# Shaping a minibinder against a bacterial CENP-V/GFA domain-containing protein

The starting design is a 74-residue minibinder with three helices, the first of which lies along the target, a bacterial CENP-V/GFA domain-containing protein.

Starting design: SLEEEFNEWLLAGKIAVRKYFRAGGLEDDSDAALRALFEELYQAFVEEVGEDDPEHRAEFIAAMMALARQYKQQ

Target, possibly one domain of the full protein: MSRVSNMVAEFVATFPTTLRPGVLYVSGAYSTAAHLCCCGCGHEVITPLSRAQWVLTFDGTVSLRPSIGNWTLPCRSHYFIDSGSIRWARRYSEPEIEANREHDRQLLADARIDTPGGRHPLIQYCRSVWRRLRRL

Predicted starting complex, target first:
């Protein structure tokens, strides 16, 4: 797959099973966006939309802030979606990746919810995300 | 509908897996451990909604394993 240089928003109720390159699928109901990694690797990237995570702006063109860093993918792509264009950023260094991991660990710690029956922290986090998605 | 609830749980599962791998991964990310975790995760959905569809279970496990494997390639 070739690198994506442009991105258009498609506002949807639910995400399609197969995403098209160059499309940022936005679900207002789920407060979440999804797209295929702009490097062309074909991997799905999901960006929850909130003041604490990613903020979407739309003026006929779509933007996300902050940047999208894919250090969990083999491509390790890093880019901004800015006014319908992809603006490529440098790959994070290993120390920067570790700093970002520590930030994400803190977010997970802050998001923990003690609920009856929950055992693994990932399961509790998934349940909390799911409840947020259902607050329509 | 059960289909809508399943799609929401699948999305939530993908968000959770991505967040954990962004945070440094899981202590045991062998295929066997991941499959057991995702089976437990799917069972949590069944407990929440009170229904189990074998096709949904198979789809959920396959999707979660595929996602986790792409993250393990690092």
């Amino acid at each position: 797959m070739s690198r994506v240089s442009n991105m258009v928003a498609e506002f949807v109720a639910t995400f399609p099973t197969t995403l098209r390159p160059g499309v940022l699928y936005v679900s207002g109901a789920y407060s979440t966006a999804a797209h295929l990694c702009c490097c062309g690797c074909g991997h799905e990237v999901i960006t929850p939309l909130s003041r604490a995570q990613w903020v979407l702006t739309f003026d006929g063109t779509v933007s996300l802030r902050p940047s999208i860093g894919n250090w969990t993918l083999p491509c390790r792509s890093h880019y901004f979606i800015d006014s319908g264009s992809i603006r490529w950023a440098r790959r994070y260094s290993e120390p920067e990746i570790e700093a970002n991991r520590e930030h994400d660990r803190q977010l997970l710690a802050d998001a923990r919810i003690d609920t009856p029956g929950g055992r693994h922290p990932l399961i509790q986090y998934c349940r909390s995300v799911w409840r947020r998605l259902r607050r329509l | 509908s059960l289909e809508e609830e399943f799609n929401e749980w699948l999305l939530a599962g993908k968000i959770a897996v991505r967040k954990y791998f962004r945070a440094g991964g899981l202590e045991d990310d062998s295929d066997a451990a991941l499959r057991a975790l995702f089976e437990e995760l799917y069972q949590a959905f069944v407990e929440e909604v009170g229904e189990d569809d074998p096709e949904h279970r198979a789809e959920f496990i396959a999707a979660m394993m595929a996602l986790a494997r792409q993250y393990k390639q690092q």

All structures and outcomes here are computed predictions, untested by experiment.

On binder helix 1, W9, A12, A16 and Y20 meet a largely hydrophobic target helix bearing L122, Y125, C126, V129 and W130. Binder K14 and R18 reach a target strand at E44 and I46, while binder K19 and R22 pair with target D104. Binder helix 2 covers target I123 and W130, and helix 3 meets target H43, T72 and L73.

Each step is compared with the baseline, the best design so far.

## Step 1: K19Q

What happens when lysine 19 in binder helix 1 becomes glutamine?

Result: Predicted affinity increases. The salt bridge to target D104 gives way to hydrogen bonds with that residue's side chain and backbone, while contact with target L108 and Y125 remains. Binder R22 also settles against D104. A neutral polar group may suit this partly hydrophobic spot better than a charge. K19Q joins the baseline.

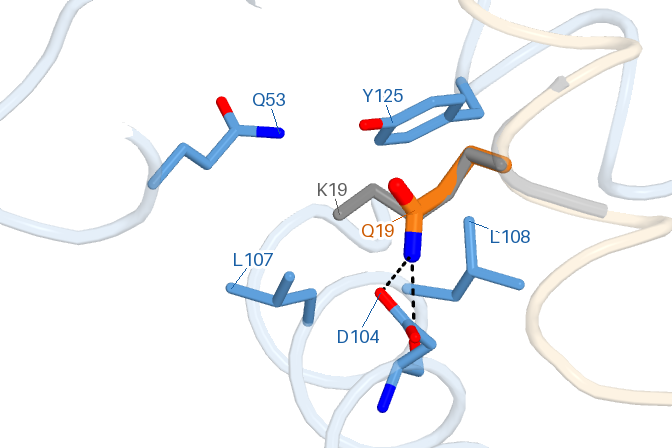
K19Q, with the old side chain gray, the new one orange, and target Q53, D104, L107, L108 and Y125 blue. The close-ups each come from a single predicted structure, whose polar contacts are dashed; the text counts only contacts that most of the models share.

## Step 2: I15L+E47W

How does the binder fare with leucine at 15 in helix 1 and tryptophan at 47 in helix 2?

Result: The pair is predicted to impair binding and is dropped. Leucine keeps target V129 but misses target I46 and P48, and tryptophan finds no lasting partner to replace a salt bridge with target R119. Binder R22 also loses hydrogen bonds to target G69 and W71. Either substitution could be responsible.

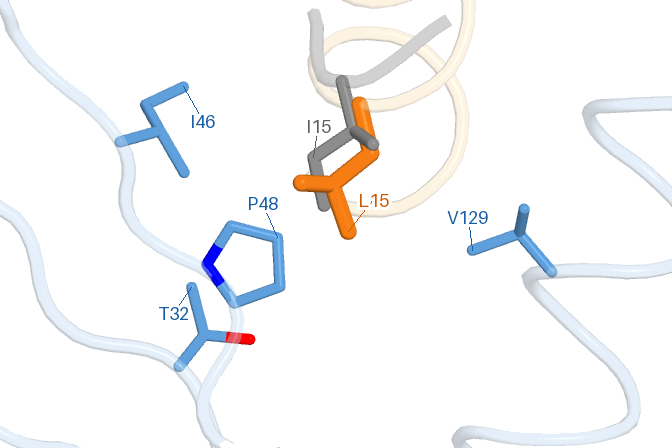
I15L beside target T32, I46, P48 and V129.

## Step 3: R18Q

What does glutamine do in place of arginine 18, facing the target strand?

Result: It is predicted to stabilize the complex. Both residues hydrogen-bond to the backbone of target I46, but glutamine also rests against that residue, as binder L11 and I15 lose touch with it. The shorter side chain plausibly fits closer to the strand. R18Q is carried forward.

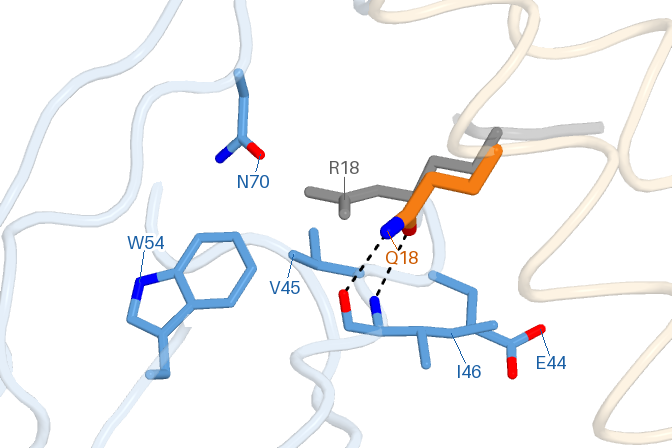
R18Q near target E44, V45, I46, W54 and N70.

## Step 4: I61V

Does trimming isoleucine 61 to valine in binder helix 3 matter?

Result: Predicted affinity is essentially unchanged. Neither side chain makes lasting contact with the target, which probably explains the tolerance. The baseline keeps I61.

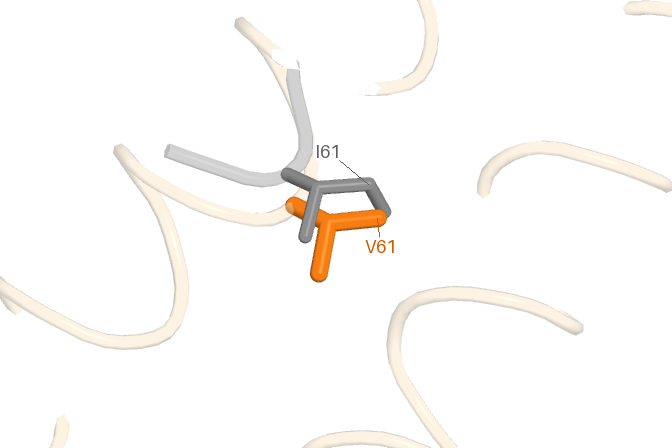
I61V, with no target residue near enough to show.

## Step 5: E5P

What if proline replaces glutamate 5, early in binder helix 1?

Result: The predicted effect is neutral, and E5 stays. Proline gives up the salt bridge to target R134, but binder E8 forms one instead and may compensate. Proline also tends to disturb a helix least near its beginning.

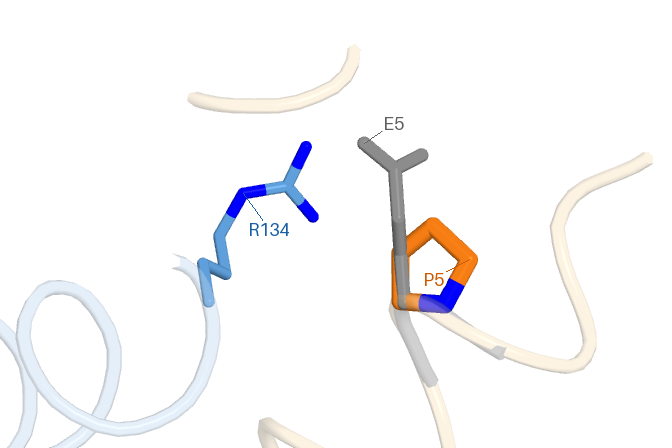
E5P next to target R134.

## Step 6: I15S

How does a small polar serine compare with the binder's isoleucine 15?

Result: Predicted affinity decreases sharply. Isoleucine lies against target P48 and V129, whereas serine only grazes target I46 and Y125. With no other contacts changing, lost hydrophobic packing is the likely cause. I15 is retained.

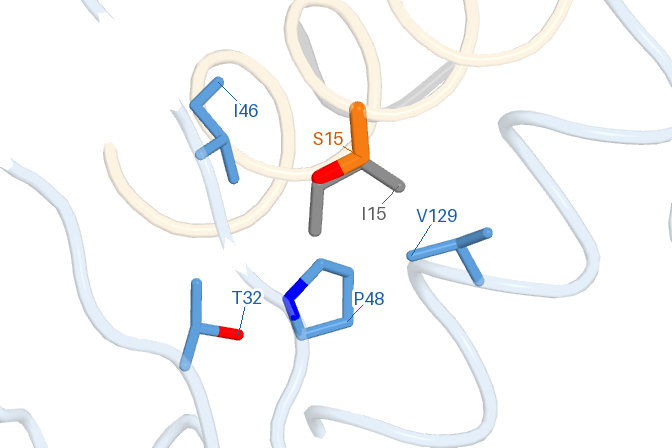
I15S among target T32, I46, P48 and V129.

## Step 7: A12I+R22A

What follows from enlarging alanine 12 to isoleucine and cutting arginine 22 to alanine, both in binder helix 1?

Result: The predicted effect is strongly negative, so neither is kept. Isoleucine adds target C126 to the contacts with V129 and W130. Alanine, however, loses arginine's salt bridge to target D104, its hydrogen bonds with target G69 and W71, and its close fit against W71 and T72. That loss is a plausible cause, though crowding at binder position 12 could contribute.

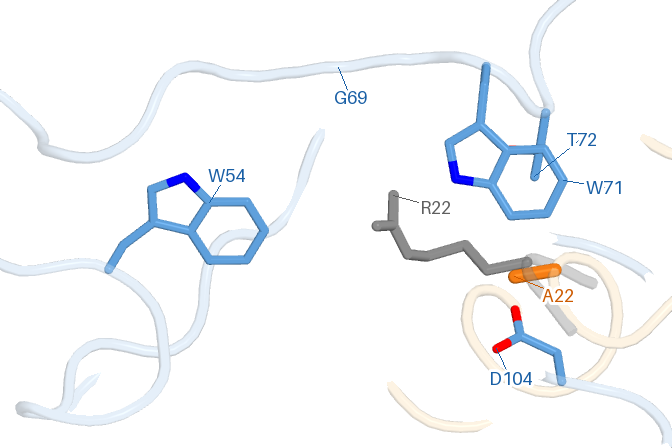
R22A with target W54, G69, W71, T72 and D104.

## Step 8: Y20A

What happens when the binder's tyrosine 20 shrinks to alanine?

Result: This is expected to reduce affinity. Tyrosine nestles among target L108, P121, L122 and Y125 and hydrogen-bonds to the L122 backbone. Alanine merely brushes the leucines, presumably leaving the ring's space unfilled. Y20 stays.

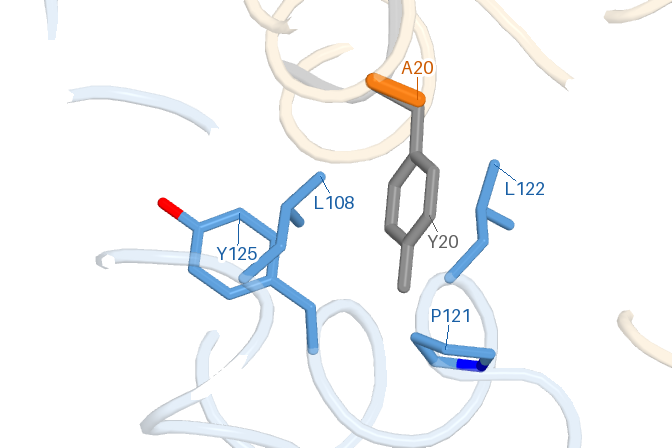
Y20A amid target L108, P121, L122 and Y125.

## Step 9: A44Q

What comes of extending alanine 44 to glutamine in binder helix 2?

Result: Predicted binding is about the same. Alanine only skims target I123 and R127; glutamine lies against both and hydrogen-bonds to target R119. These contacts may just repay the cost of ordering a flexible side chain. The substitution is not adopted.

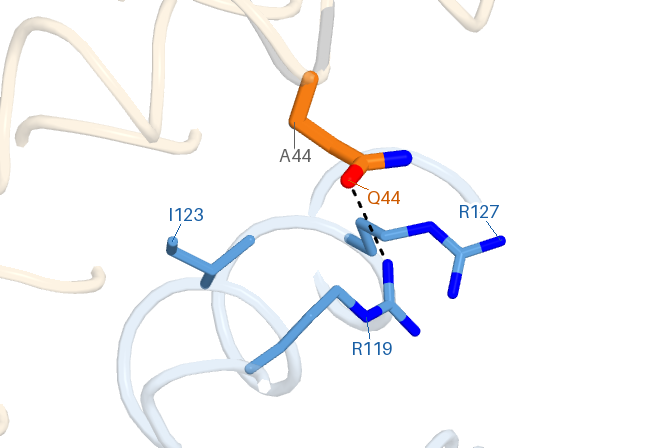
A44Q near target R119, I123 and R127.

## Step 10: G25E+Q70L

How does the binder respond to glutamate at 25, in the loop after helix 1, and leucine at 70 in helix 3?

Result: Together they are predicted to improve binding. Glutamate reaches target R105 and L108, where glycine had no regular partner. Leucine gives up hydrogen bonds to target H43 and the E44 backbone, stays against target H43 and L73, and adds P74. Broader packing at either site could explain the gain. Both enter the baseline.

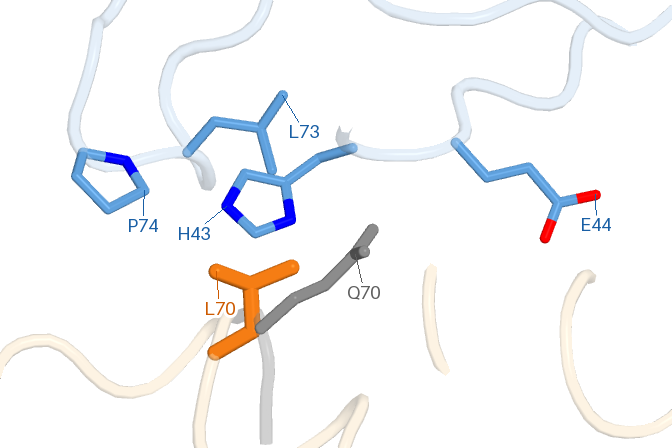
Q70L beside target H43, E44, L73 and P74.

## Step 11: L70T

What if the binder's new leucine 70 becomes threonine?

Result: Predicted affinity holds roughly level. Threonine keeps target H43 but no longer reaches L73 or P74, so those contacts appear dispensable. This hints that G25E mattered in step 10, without isolating it. L70 remains.

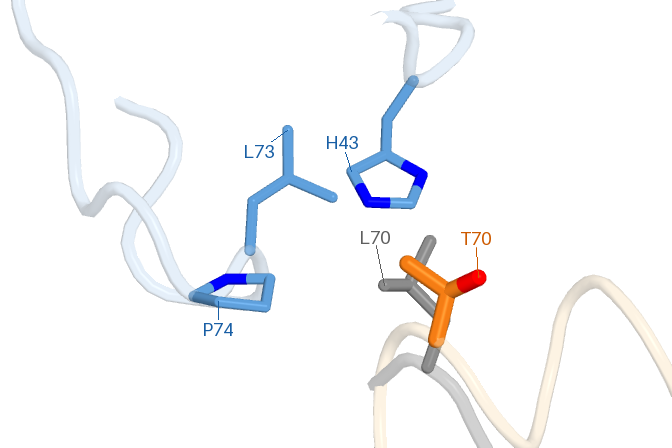
L70T with target H43, L73 and P74.

## Step 12: Q18R

What does restoring arginine at binder position 18 do in the present baseline?

Result: It is predicted to destabilize the complex greatly. Glutamine's hydrogen bond and packing with target I46 give way to glancing contacts, and binder R22 loses its backbone hydrogen bond to target W71. Arginine now lacks even the I46 bond it makes in the starting design, perhaps explaining a larger difference than in step 3. Q18 stays.

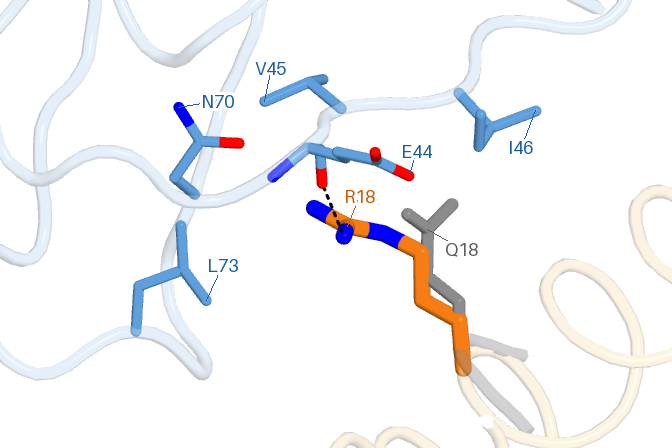
Q18R near target E44, V45, I46, N70 and L73.

## Step 13: A16I+L70A

What is the effect of a larger isoleucine at binder position 16 with a smaller alanine at 70?

Result: The predicted effect is negative, and the baseline stands. Isoleucine gains target V129, but binder I15 loses target V129 and I46, and binder Q19 loses its hydrogen bond to target D104. Alanine 70 retains only target H43, as the tolerated threonine does, so crowding at 16 seems the likelier cause.

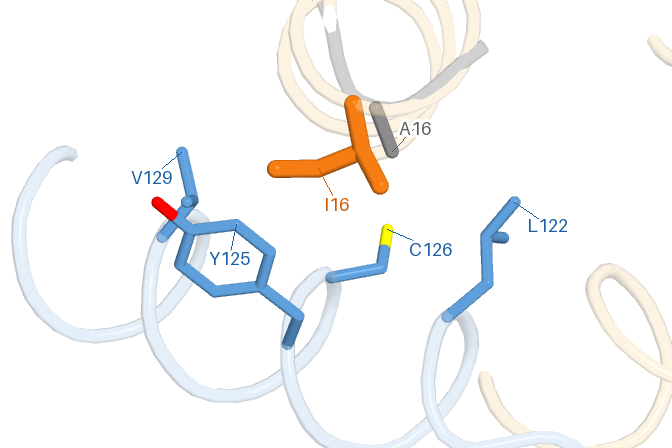
A16I against target L122, Y125, C126 and V129.

## Step 14: E25D+Y71R

How do aspartate at binder loop position 25 and arginine at 71 in helix 3 perform together?

Result: Predicted affinity decreases, and both are discarded. The shorter aspartate loses target R105 and scarcely reaches L108. Arginine preserves tyrosine's contacts with target T72 and L73 and adds a hydrogen bond to the target E44 backbone, but binder L70 loses target L73 and P74. The shortened reach at 25 may matter, though the two effects cannot be separated.

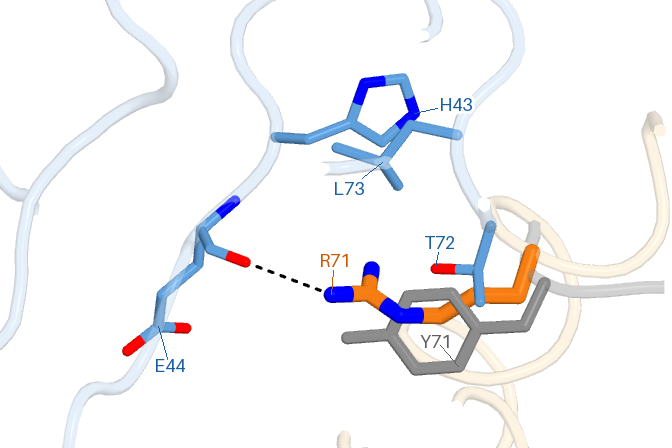
Y71R beside target H43, E44, T72 and L73.

## Step 15: Q19L

What happens if the binder's glutamine 19 becomes a nonpolar leucine?

Result: The substitution is predicted to impair binding. Leucine adds contact with target L107 but cannot hydrogen-bond to D104, and neighboring binder Y20 loses its bond to target L122 and its contact with Y125. Together with step 1, this suggests a preference for a polar but uncharged side chain. Q19 is kept.

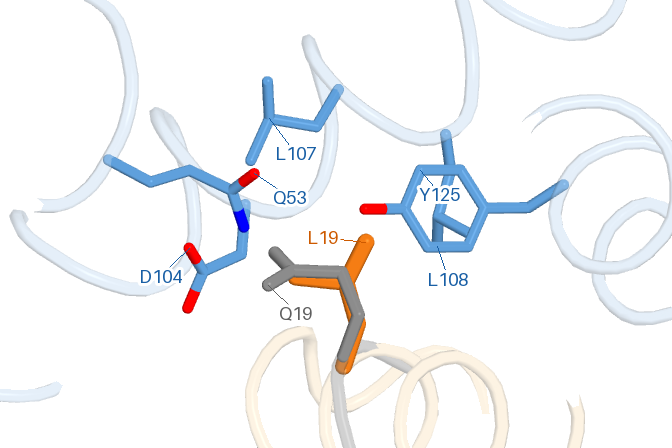
Q19L among target Q53, D104, L107, L108 and Y125.

## Step 16: A23K+E25Y

What do lysine at 23 and tyrosine at 25 do around the end of binder helix 1?

Result: They are expected to reduce affinity substantially and are set aside. Tyrosine preserves glutamate's contacts with target R105 and L108, but lysine loses alanine's packing and backbone hydrogen bond with R105. Binder Q19 also disengages from target D104. Position 23 may lack room for lysine, although tyrosine's bulk or the lost negative charge could contribute.

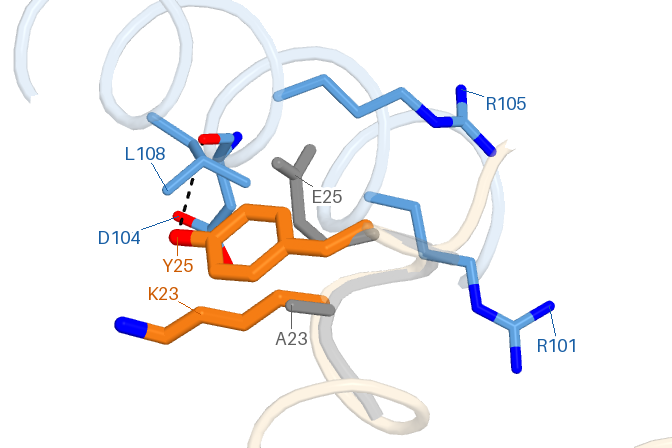
A23K+E25Y with target R101, D104, R105 and L108.

## Step 17: R22W

How does tryptophan compare with arginine at binder position 22?

Result: Predicted affinity decreases steeply. The ring meets target W54 and T72, but the salt bridge to target D104 and the hydrogen bonds with target G69, W71 and R101 vanish. Bulk apparently cannot replace arginine's charge and polar reach, a reading consistent with step 7. R22 stays.

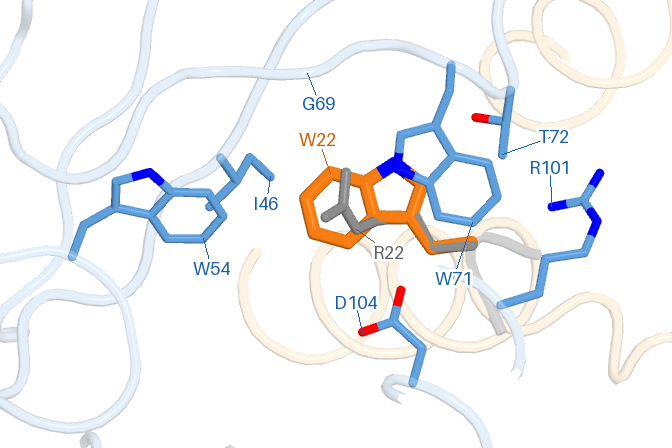
R22W near target W54, G69, W71, T72, R101 and D104.

## Step 18: Q18V+E40V

What if valine replaces both glutamine 18 in binder helix 1 and glutamate 40 in helix 2?

Result: The pair is predicted to destabilize the complex severely and is not kept. Position 40 still touches target I123, but valine 18 loses the hydrogen bond and packing with target I46. Binder R22 also loses its bond to target W71 and its contact with T72. The resemblance to step 12 points toward position 18, without ruling out E40V.

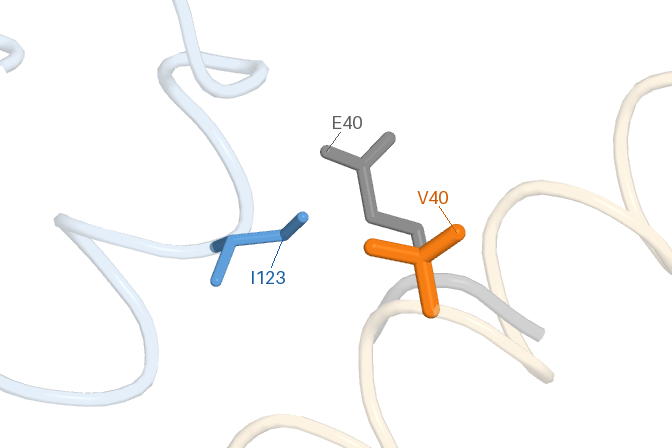
E40V next to target I123.

## The final design

The best design overall carries R18Q+K19Q+G25E+Q70L. Its predicted binding is far better than that of the starting design, and its interface is modelled with confidence.

Final sequence: SLEEEFNEWLLAGKIAVQQYFRAGELEDDSDAALRALFEELYQAFVEEVGEDDPEHRAEFIAAMMALARLYKQQ

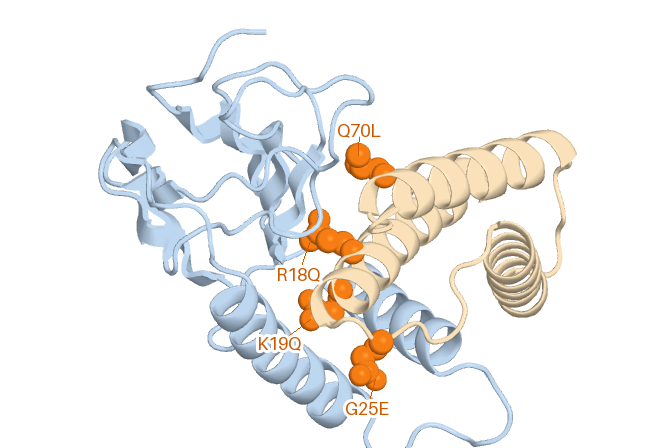
The whole final complex, with the target pale blue, the binder pale orange and the side chains of R18Q+K19Q+G25E+Q70L as orange spheres.

## What this target wants from a binder

The predictions favor an interface carried by binder helix 1, with well-fitted polar side chains: glutamine at 18 for the target I46 backbone, glutamine at 19 for target D104, and arginine at 22 to link D104 with the target loop around W71. Beside them, they favor hydrophobic isoleucine at 15 against target V129 and tyrosine at 20 among target L108, P121, L122 and Y125.

Paired substitutions suggest, less firmly, keeping alanine at binder positions 12, 16 and 23, and glutamate at 25 to reach target R105 and L108. Binder positions 5, 44, 61 and 70 each tolerate the substitution tried there alone.

The changes to avoid, by these predictions, are shrinking binder residues 15 or 20, putting arginine and probably valine at 18, using lysine or leucine at 19, and trading the polar network at 22 for aromatic bulk. An added contact seems worth little if it displaces those of its neighbors.